Mutating an antibody Fv against an acyl carrier protein from Peptoniphilaceae

Starting Fv: VH: QVQLVQSGAEVKKPGASVKVSCKASGYTFTDHAMSWVRQAPGQGLEWMGVIFSGGSTRYAQKLQGRVTMTTDTSTSTAYMELRSLRSDDTAVYYCARRRYTRLDVWGQGTTVTVSS VL: DIQMTQSPSSLSASVGDRVTITCRASEDIIFGLSWYQQKPGKAPKLLIYATDNLETGVPSRFSGSGSGTDFTLTISSLQPEDFATYYCQQGGSEWTFGQGTKLEIK

Target, the acyl carrier protein: MRERILQLIADQFGRDVDELEEDMTFVDDLGADSIDIVELVMSIEDEFSIELEEDHLKELSTISDVIEYAKELNIEGE

Co-folded model of the target and the binder:
């Protein structure tokens, strides 16, 4: 599941999955704008058939944050 | 129940190094990153950096080259080492658990005094 | 680096007062803003995360609001235990805190 999330991020931002590090920020390191973040959220929701909580979307600033959120939703445990 | 317990106060001379420990309990240590924040006497909070569970780090630009953050997952302990100490490094040093963009649990603080 | 400027730097108020503290960012804050309370000799305590969400156990008299570069912390009816220093914090690449607002009795 972690690998799938990393691949979705890589695809969204035109990067190789090997380039992604947990400390990378979406805005400063990956050049995300608000549209990019919305598209990433939608791709994660589609991939895992889930609905992400709006409360958490505003604090997912790094790759690590997205992986941490997926762990809280027990996605990797499925 | 979540608790961060830091090592005791330190007195150092300029040019020395200090290594502060932060032992975590009450949660799965590898689920969350650990940040370090310091506060000089009478001053505000200054973010020093973060160590993520995979071992990657990001340091405040001001401290780059002088700070090293590490963890020992077998003891659930985070460490912060600051080298080439100066008198303006005198501060209380906190570890704080990073959860997303927030610091939700803080250690009790470690006073480091740098004086000749 | 995003600089955070708090206003006022210090404030005197009475129990029962409504208090508003502001935090202004040098650039737009995309990922929301956190607020911390710190009492003398103690570690900071998280109050508000993602601009307007109360941390567990924080009294409902605390609220946060804002967007873009302008954010506020409001205490609707000041209590004796609320006299402290308050810090805002943004969580971009390099995290930064505001310089703090000291809330004193009277």
């Amino acid at each position: 599941m972690r690998e799938r999330i990393l691949q979705l991020i890589a695809d969204q931002f035109g990067r190789d999955v090997d380039e992604l590090e947990e400390d990378m920020t979406f805005v400063d390191d990956l050049g995300a704008d608000s549209i990019d973040i919305v598209e990433l959220v939608m791709s994660i929701e589609d991939e895992f058939s889930i609905e992400l909580e709006e409360d958490h979307l505003k604090e997912l600033s790094t790759i690590s944050d997205v992986i941490e959120y997926a762990k809280e939703l027990n996605i990797e445990g499925e | 129940q979540v608790q961060l317990v830091q090592s005791g106060a330190e007195v150092k001379k300029p040019g020395a190094s200090v290594k502060v420990s932060c032992k975590a309990s009450g949660y799965t240590f590898t689920d969350h990153a650990m940040s370090w924040v310091r506060q000089a006497p009478g001053q505000g909070l200054e973010w020093m950096g973060v160590i993520f569970s995979g071992g990657s780090t990001r340091y405040a630009q001001k401290l780059q080259g002088r700070v090293t953050m590490t963890t020992d997952t077998s003891t659930s302990t985070a460490y912060m080492e600051l080298r080439s100490l100066r008198s303006d490094d005198t501060a209380v040093y906190y570890c704080a658990r990073r959860r997303y963009t927030r610091l939700d649990v803080w250690g009790q603080g470690t006073t480091v005094t740098v004086s000749s | 680096d995003i600089q955070m400027t708090q206003s006022p730097s210090s404030l005197s108020a009475s129990v029962g007062d409504r208090v508003t503290i502001t935090c202004r960012a040098s650039e737009d804050i995309i990922f929301g803003l956190s607020w911390y309370q710190q009492k003398p000799g103690k570690a900071p305590k998280l109050l508000i995360y993602a601009t307007d969400n109360l941390e567990t156990g924080v009294p409902s008299r605390f609220s946060g609001s804002g967007s873009g570069t302008d954010f506020t912390l409001t205490i609707s009816s000041l209590q004796p235990e609320d006299f402290a220093t308050y810090y805002c914090q943004q969580g971009g690449s390099e995290w930064t805190f505001g310089q703090g607002t000291k809330l004193e009795i009277k």

The starting design sat across a largely acidic patch of helices and loops. Heavy CDR-H2 faced the target loop holding E22 and D23, and CDR-H3 reached target E59, D65, E68 and E72, with heavy Y100 nestled among them. The light chain covered the target's K58 to S61 loop and the area around T25 and D28.

All structures and changes in binding here were predicted, not measured. Numbering is sequential along each chain. Antibody residues are marked heavy or light, and unmarked residues belong to the target.

Step 1. Heavy S56D + heavy T101N + light G32D. Heavy S56 had hydrogen-bonded to E22 and rested against D23, heavy T101 lay against E59, and light G32 grazed K58. Carrying these mutations, the modelled complex appeared less stable than the starting one. Heavy D56 sat near E21, E22 and D23, light D32 sat near E59, and heavy N101 made only faint contact. Repulsion between acids was a likely cause, though no mutation was tested alone.

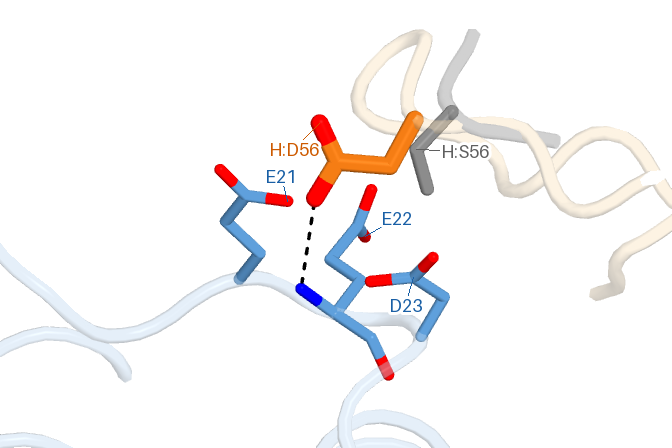
Heavy S56D beside target E21, E22 and D23, with the old side chain gray, the new one orange and target residues blue. Only one of the repeated predictions is pictured each time, with dashes for its possible hydrogen bonds; only those that persist from model to model count as bonds in the text.

Step 2. Heavy G55K replaced a CDR-H2 glycine that only brushed E22. Relative to the running best, still the starting design, it did not appreciably alter the predicted association, and it was not kept. The lysine hydrogen-bonded to E22 through its backbone but formed no salt bridge, so its charge probably went unused.

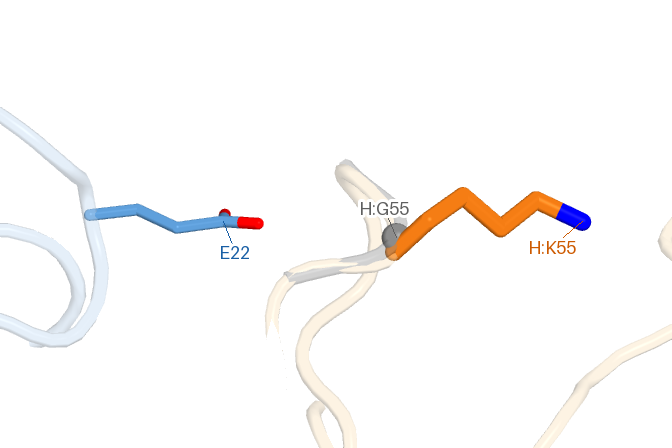
Heavy G55K with target E22.

Step 3. Heavy T30I + heavy H32Y + light Y49I. Heavy T30 had skimmed K71, heavy H32 had leaned on E68 and hydrogen-bonded to it, and light Y49 lay against E59. The computed outcome was negative for binding. Heavy I30 found no steady partner, heavy Y32 touched E68 without the hydrogen bond, and light I49 hardly reached E59. Any of these losses could have contributed.

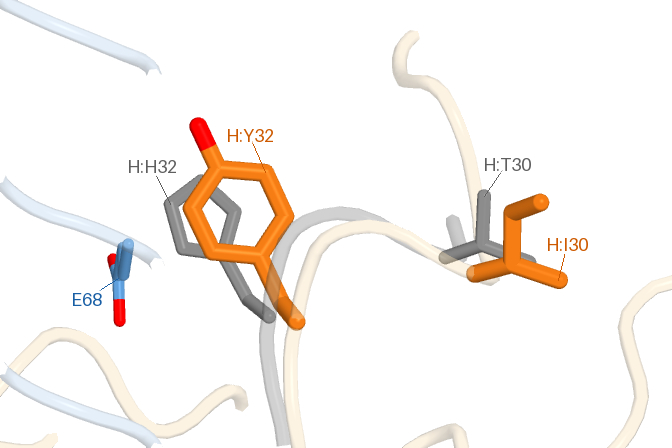
Heavy H32Y and heavy T30I, shown with target E68.

Step 4. Heavy G54R + heavy R98K + light F31T. Heavy G54 had made a backbone hydrogen bond to E22, heavy R98 paired with D65, and light F31 covered V27, I37, K58, L60 and S61. There was reason to expect stronger binding, and this became the running best. Heavy R54 kept the backbone bond and lay along E22 and R2, despite sharing the latter's charge. Heavy K98 preserved the salt bridge, while light T31 touched only S61. The arginine's added contact may have helped, but the credit could not be divided.

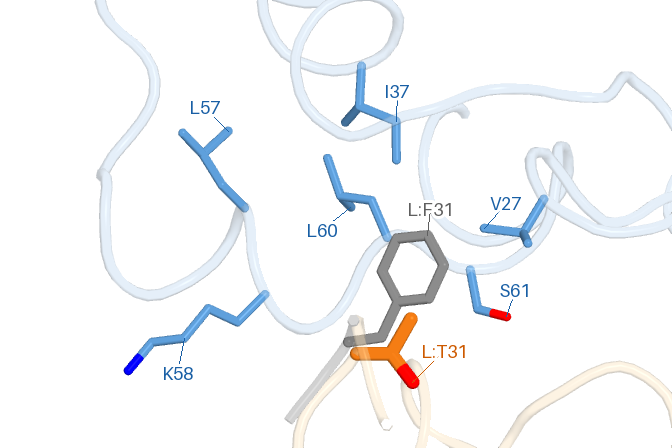
Light F31T among target V27, I37, L57, K58, L60 and S61.

Step 5. Heavy R99K changed the CDR-H3 arginine that formed a salt bridge with E72. The predicted effect was inconsequential, and the arginine stayed. The lysine only grazed E68 and E72. Perhaps nearby positive charge was enough, but the contacts did not explain why losing the bridge cost so little.

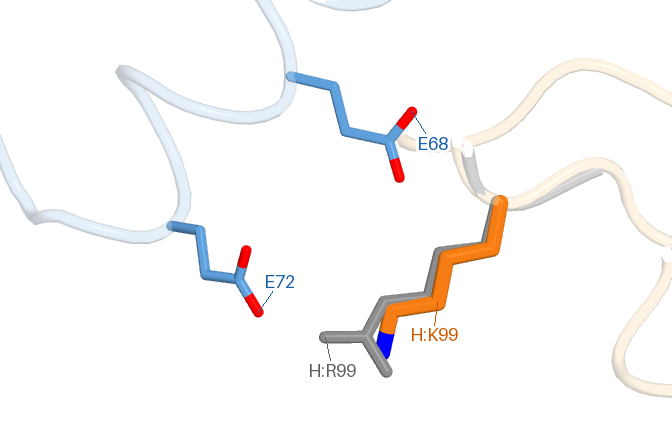
Heavy R99K near target E68 and E72.

Step 6. Light Y49R altered a framework tyrosine that lay against E59. With this mutation, the modelled complex appeared more stable, making it the running best. The arginine formed salt bridges with D55 and E59. Heavy R99 also gained a bridge to E68, and the backbones of light G32 and target K58 became hydrogen-bonded. A long, positive side chain apparently suited these acids better than a neutral ring.

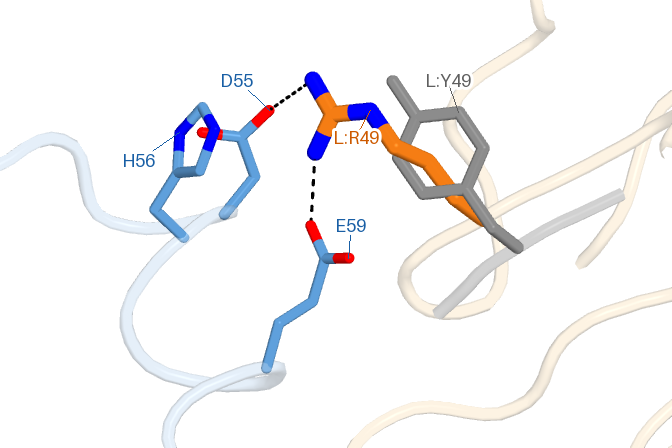
Light Y49R beside target D55, H56 and E59.

Step 7. Heavy F52Y added a hydroxyl to the CDR-H2 ring resting on E22, D23 and S64. Relative to the running best, the predicted association was essentially unchanged, and phenylalanine was retained. Tyrosine covered the same residues, although heavy S56 lost touch with D23. The ring seemed to do the work, with no hydrogen bond gained from the hydroxyl.

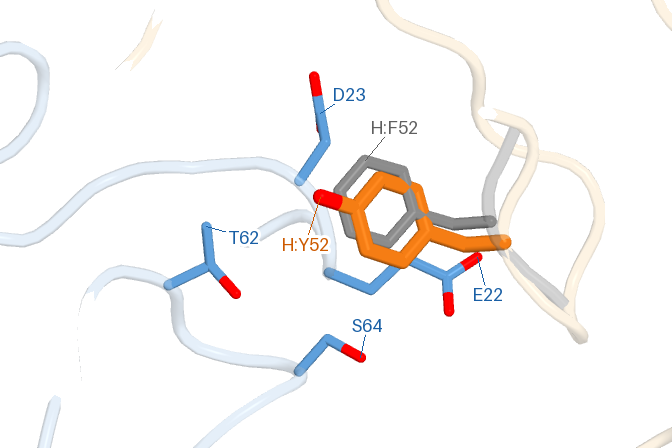
Heavy F52Y with target E22, D23, T62 and S64.

Step 8. Heavy D31Q + R54W + T57A. Heavy D31 had formed a salt bridge with K71, heavy R54 contacted R2 and E22, and heavy T57 brushed D23. The computed outcome was strongly negative for binding. None of the replacements held a steady contact, and neighbouring heavy H32, F52 and S56 each lost some contact too. This edge of the interface seemed to loosen, with no single mutation identifiable as the cause.

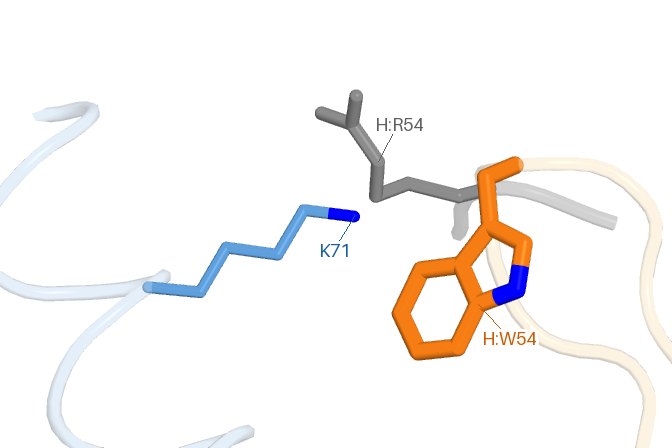
Heavy R54W with target K71, the old binder laid onto the new pose.

Step 9. Heavy R58H + K98H + R102N. All had made salt bridges: heavy R58 with D23 and D29, heavy K98 with D65, and heavy R102 with E59. There was reason to expect far weaker binding. The variant could not be placed reliably on the target, so its contacts were unknown. Shorter, mostly uncharged side chains probably could not stand in for those charge pairs.

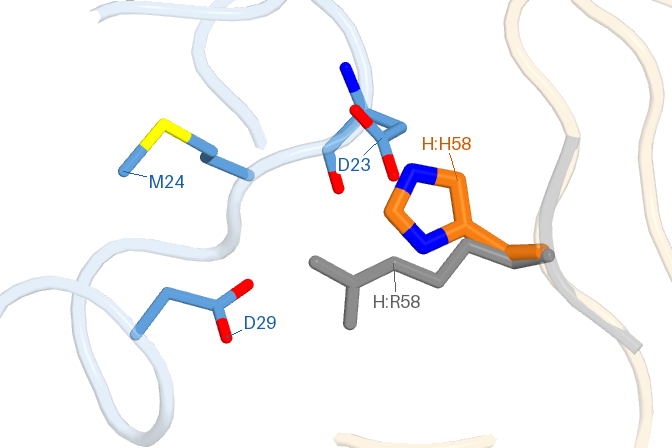
Heavy R58H near target D23, M24 and D29, the variant laid onto the earlier design's pose.

Step 10. Heavy F52N put a small amide in place of the ring lying on E22, D23 and S64. The predicted verdict was detrimental. Asparagine scarcely reached E22, heavy R54 lost its R2 contact and backbone bond to E22, and heavy H32 eased away from E68. A new contact between light I30 and V27 did not compensate. The ring may have been supporting its neighbours as well as filling space.

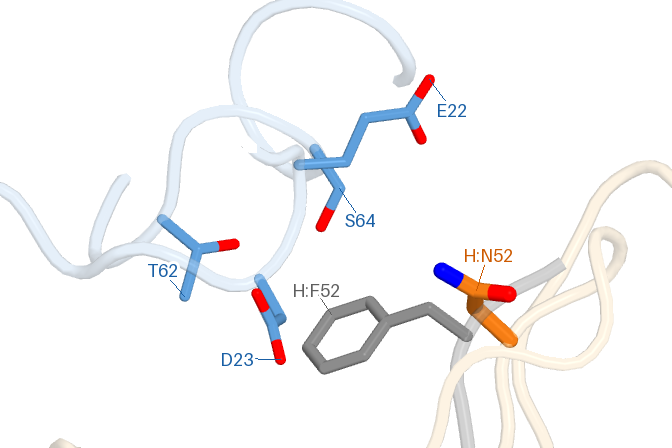
Heavy F52N with target E22, D23, T62 and S64.

Step 11. Heavy H32D replaced the CDR-H1 histidine hydrogen-bonded to E68. Carrying it, the modelled complex appeared less stable than the running best. The aspartate lost that bond and put negative charge beside E68, which likely outweighed new contacts from heavy S56 to E22 and light I30 to V27. Tyrosine had also failed to make the bond in step 3.

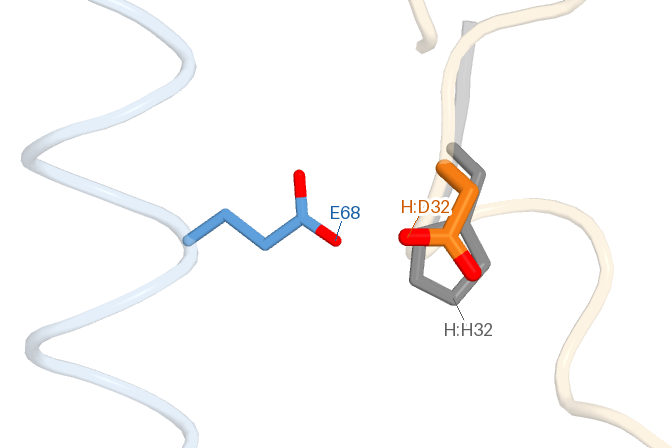
Heavy H32D next to target E68.

Step 12. Light R49N changed the arginine bridging D55 and E59. Relative to the running best, it weakened the predicted association. Asparagine only skimmed E59, and light N53 lost contact with D55. Together with step 6, this suggested that the position needed reach and positive charge, and that polarity alone was not enough.

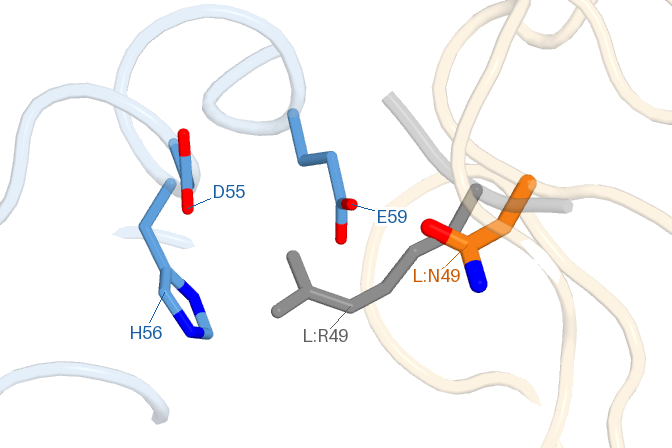
Light R49N beside target D55, H56 and E59.

Step 13. Heavy F52R offered a positive charge where the ring met E22, D23 and S64. The computed outcome was negative for binding. Arginine did form a salt bridge with E22, but it gave up D23 and S64, and heavy R54 came away from R2 and E22. With tyrosine tolerated and asparagine not, aromatic shape seemed to matter more here than charge.

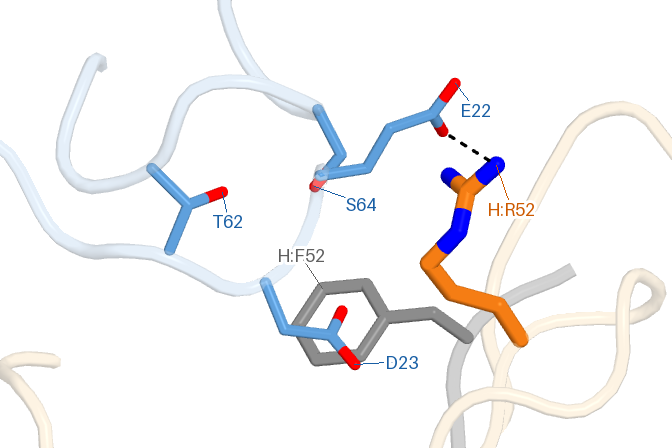
Heavy F52R with target E22, D23, T62 and S64.

Step 14. Heavy S56R replaced the serine that began hydrogen-bonded to E22 and resting against D23. There was reason to expect stronger binding, and the variant became the running best. Arginine stretched along E21, E22 and D23, made a salt bridge with D23, and hydrogen-bonded to E22 through its backbone. Length and positive charge likely suited this acidic loop, consistent with the suspected repulsion of aspartate in step 1.

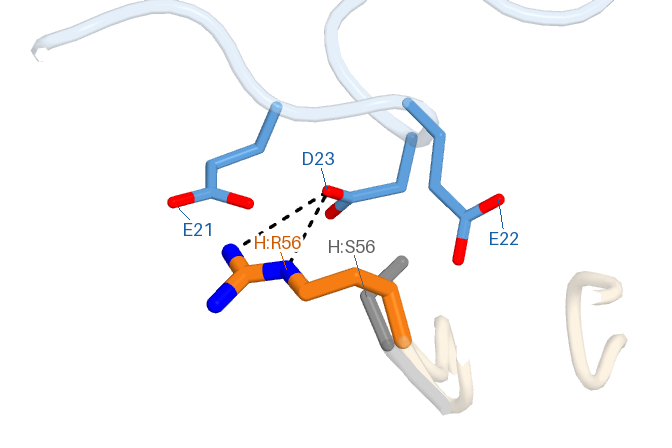
Heavy S56R beside target E21, E22 and D23.

Step 15. Heavy D31R + light G32Y + light N53T. Heavy D31 had paired with K71, light G32 grazed K58, and light N53 lay against D55. The predicted verdict was severely detrimental. Light Y32 spread over V27 and K58 to S61, hydrogen-bonding to the L60 backbone, but the pose shifted and heavy H32 and R54 lost contacts. Heavy R31 gave up the K71 bridge and only brushed E68, while light T53 hardly met D55. The tyrosine may have wedged the Fv out of position, though the charge reversal could also have been responsible.

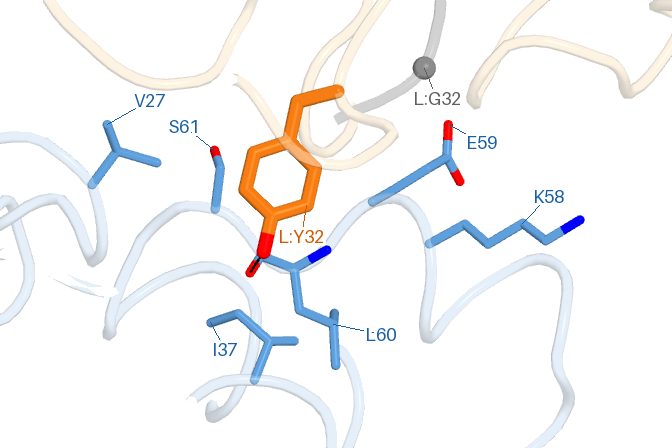
Light G32Y among target V27, I37, K58, E59, L60 and S61.

Step 16. Light T31Q lengthened the CDR-L1 residue resting on S61. With it, the modelled complex appeared about as stable as the running best, and threonine stayed. Glutamine likewise touched only S61, so its extra length apparently found nothing useful.

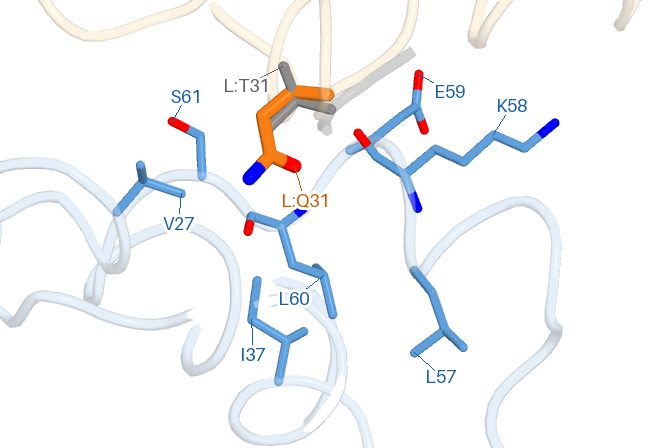
Light T31Q near target V27, I37 and the L57 to S61 stretch.

Step 17. Heavy K98E reversed the charge of the lysine paired with D65. Relative to the running best, it greatly weakened the predicted association, and no trustworthy binding arrangement emerged. Glutamate presumably turned a salt bridge into repulsion. Arginine and lysine had both paired with D65, which pointed to positive charge as the requirement.

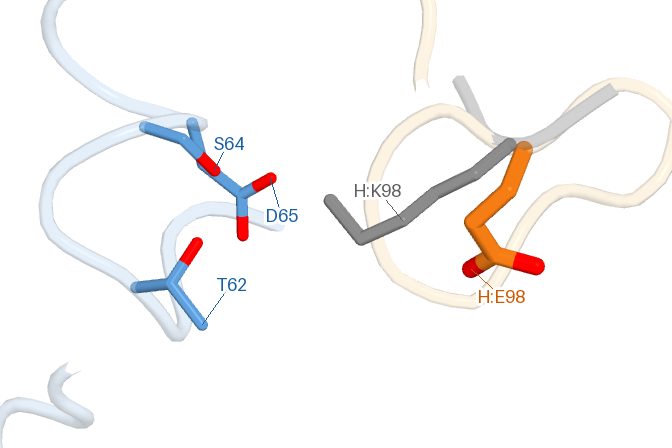
Heavy K98E near target T62, S64 and D65, the variant laid onto the earlier design's pose.

Step 18. Heavy R58I + heavy Y100H + light S93G. Heavy R58 had bridged D23 and D29, heavy Y100 contacted H56, E59, D65, E68, Y69 and E72, and light S93 hydrogen-bonded to T25 and D28. The computed outcome was strongly negative for binding. Heavy I58 touched D23 but made no salt bridge, heavy H100 kept a hydrogen bond to E72 but lost H56 and D65, and light G93 made neither of the serine's bonds. Heavy R99 also lost its bridge to E68. The damage was probably shared, and new hydrogen bonds from heavy H100 to E68 and light N53 to D55 did not offset it.

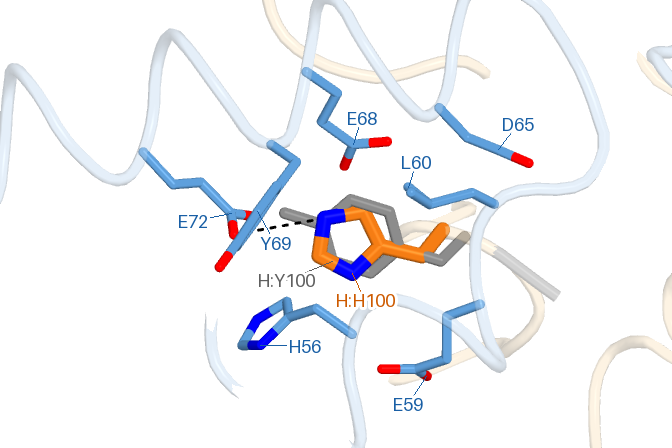
Heavy Y100H among target H56, E59, L60, D65, E68, Y69 and E72.

The best design overall came from step 14 and carried heavy G54R + S56R + R98K with light F31T + Y49R. It was predicted to bind far better than the start, with a confidently modelled interface.

Final Fv: VH: QVQLVQSGAEVKKPGASVKVSCKASGYTFTDHAMSWVRQAPGQGLEWMGVIFSRGRTRYAQKLQGRVTMTTDTSTSTAYMELRSLRSDDTAVYYCARKRYTRLDVWGQGTTVTVSS VL: DIQMTQSPSSLSASVGDRVTITCRASEDIITGLSWYQQKPGKAPKLLIRATDNLETGVPSRFSGSGSGTDFTLTISSLQPEDFATYYCQQGGSEWTFGQGTKLEIK

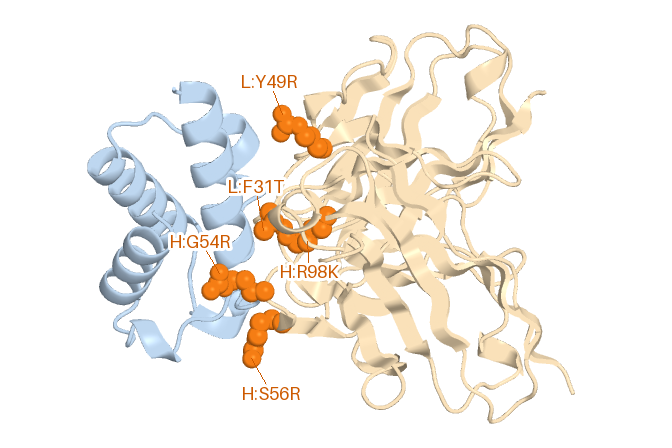
The whole final complex, with the target pale blue, the binder pale orange and side chains that differ from the start as orange spheres.

For this target, the predictions favored long, positive side chains that actually reached an acid. The clearest cases were arginine at heavy 56 for the E21 to D23 loop, arginine at light 49 for D55 and E59, and lysine or arginine at heavy 98 for D65. Heavy 52 instead needed an aromatic ring, and heavy 32 did best with histidine bonded to E68.

They also favored keeping heavy D31 opposite K71, heavy R54 along E22, heavy R58 at D23 and D29, heavy Y100 against the helix bearing E68 and Y69, heavy R102 at E59, and light S93 at T25 and D28. That evidence was weaker, since these positions changed only in groups. Heavy 55, heavy 99 and light 31 tolerated the single substitutions tried.

The predictions argued against placing acids beside the target's acids, shortening the side chains that bridged them, and possibly adding bulk at light 32. Positive charge was no universal fix: it added nothing at heavy 55 and was unfavorable when it replaced the ring at heavy 52.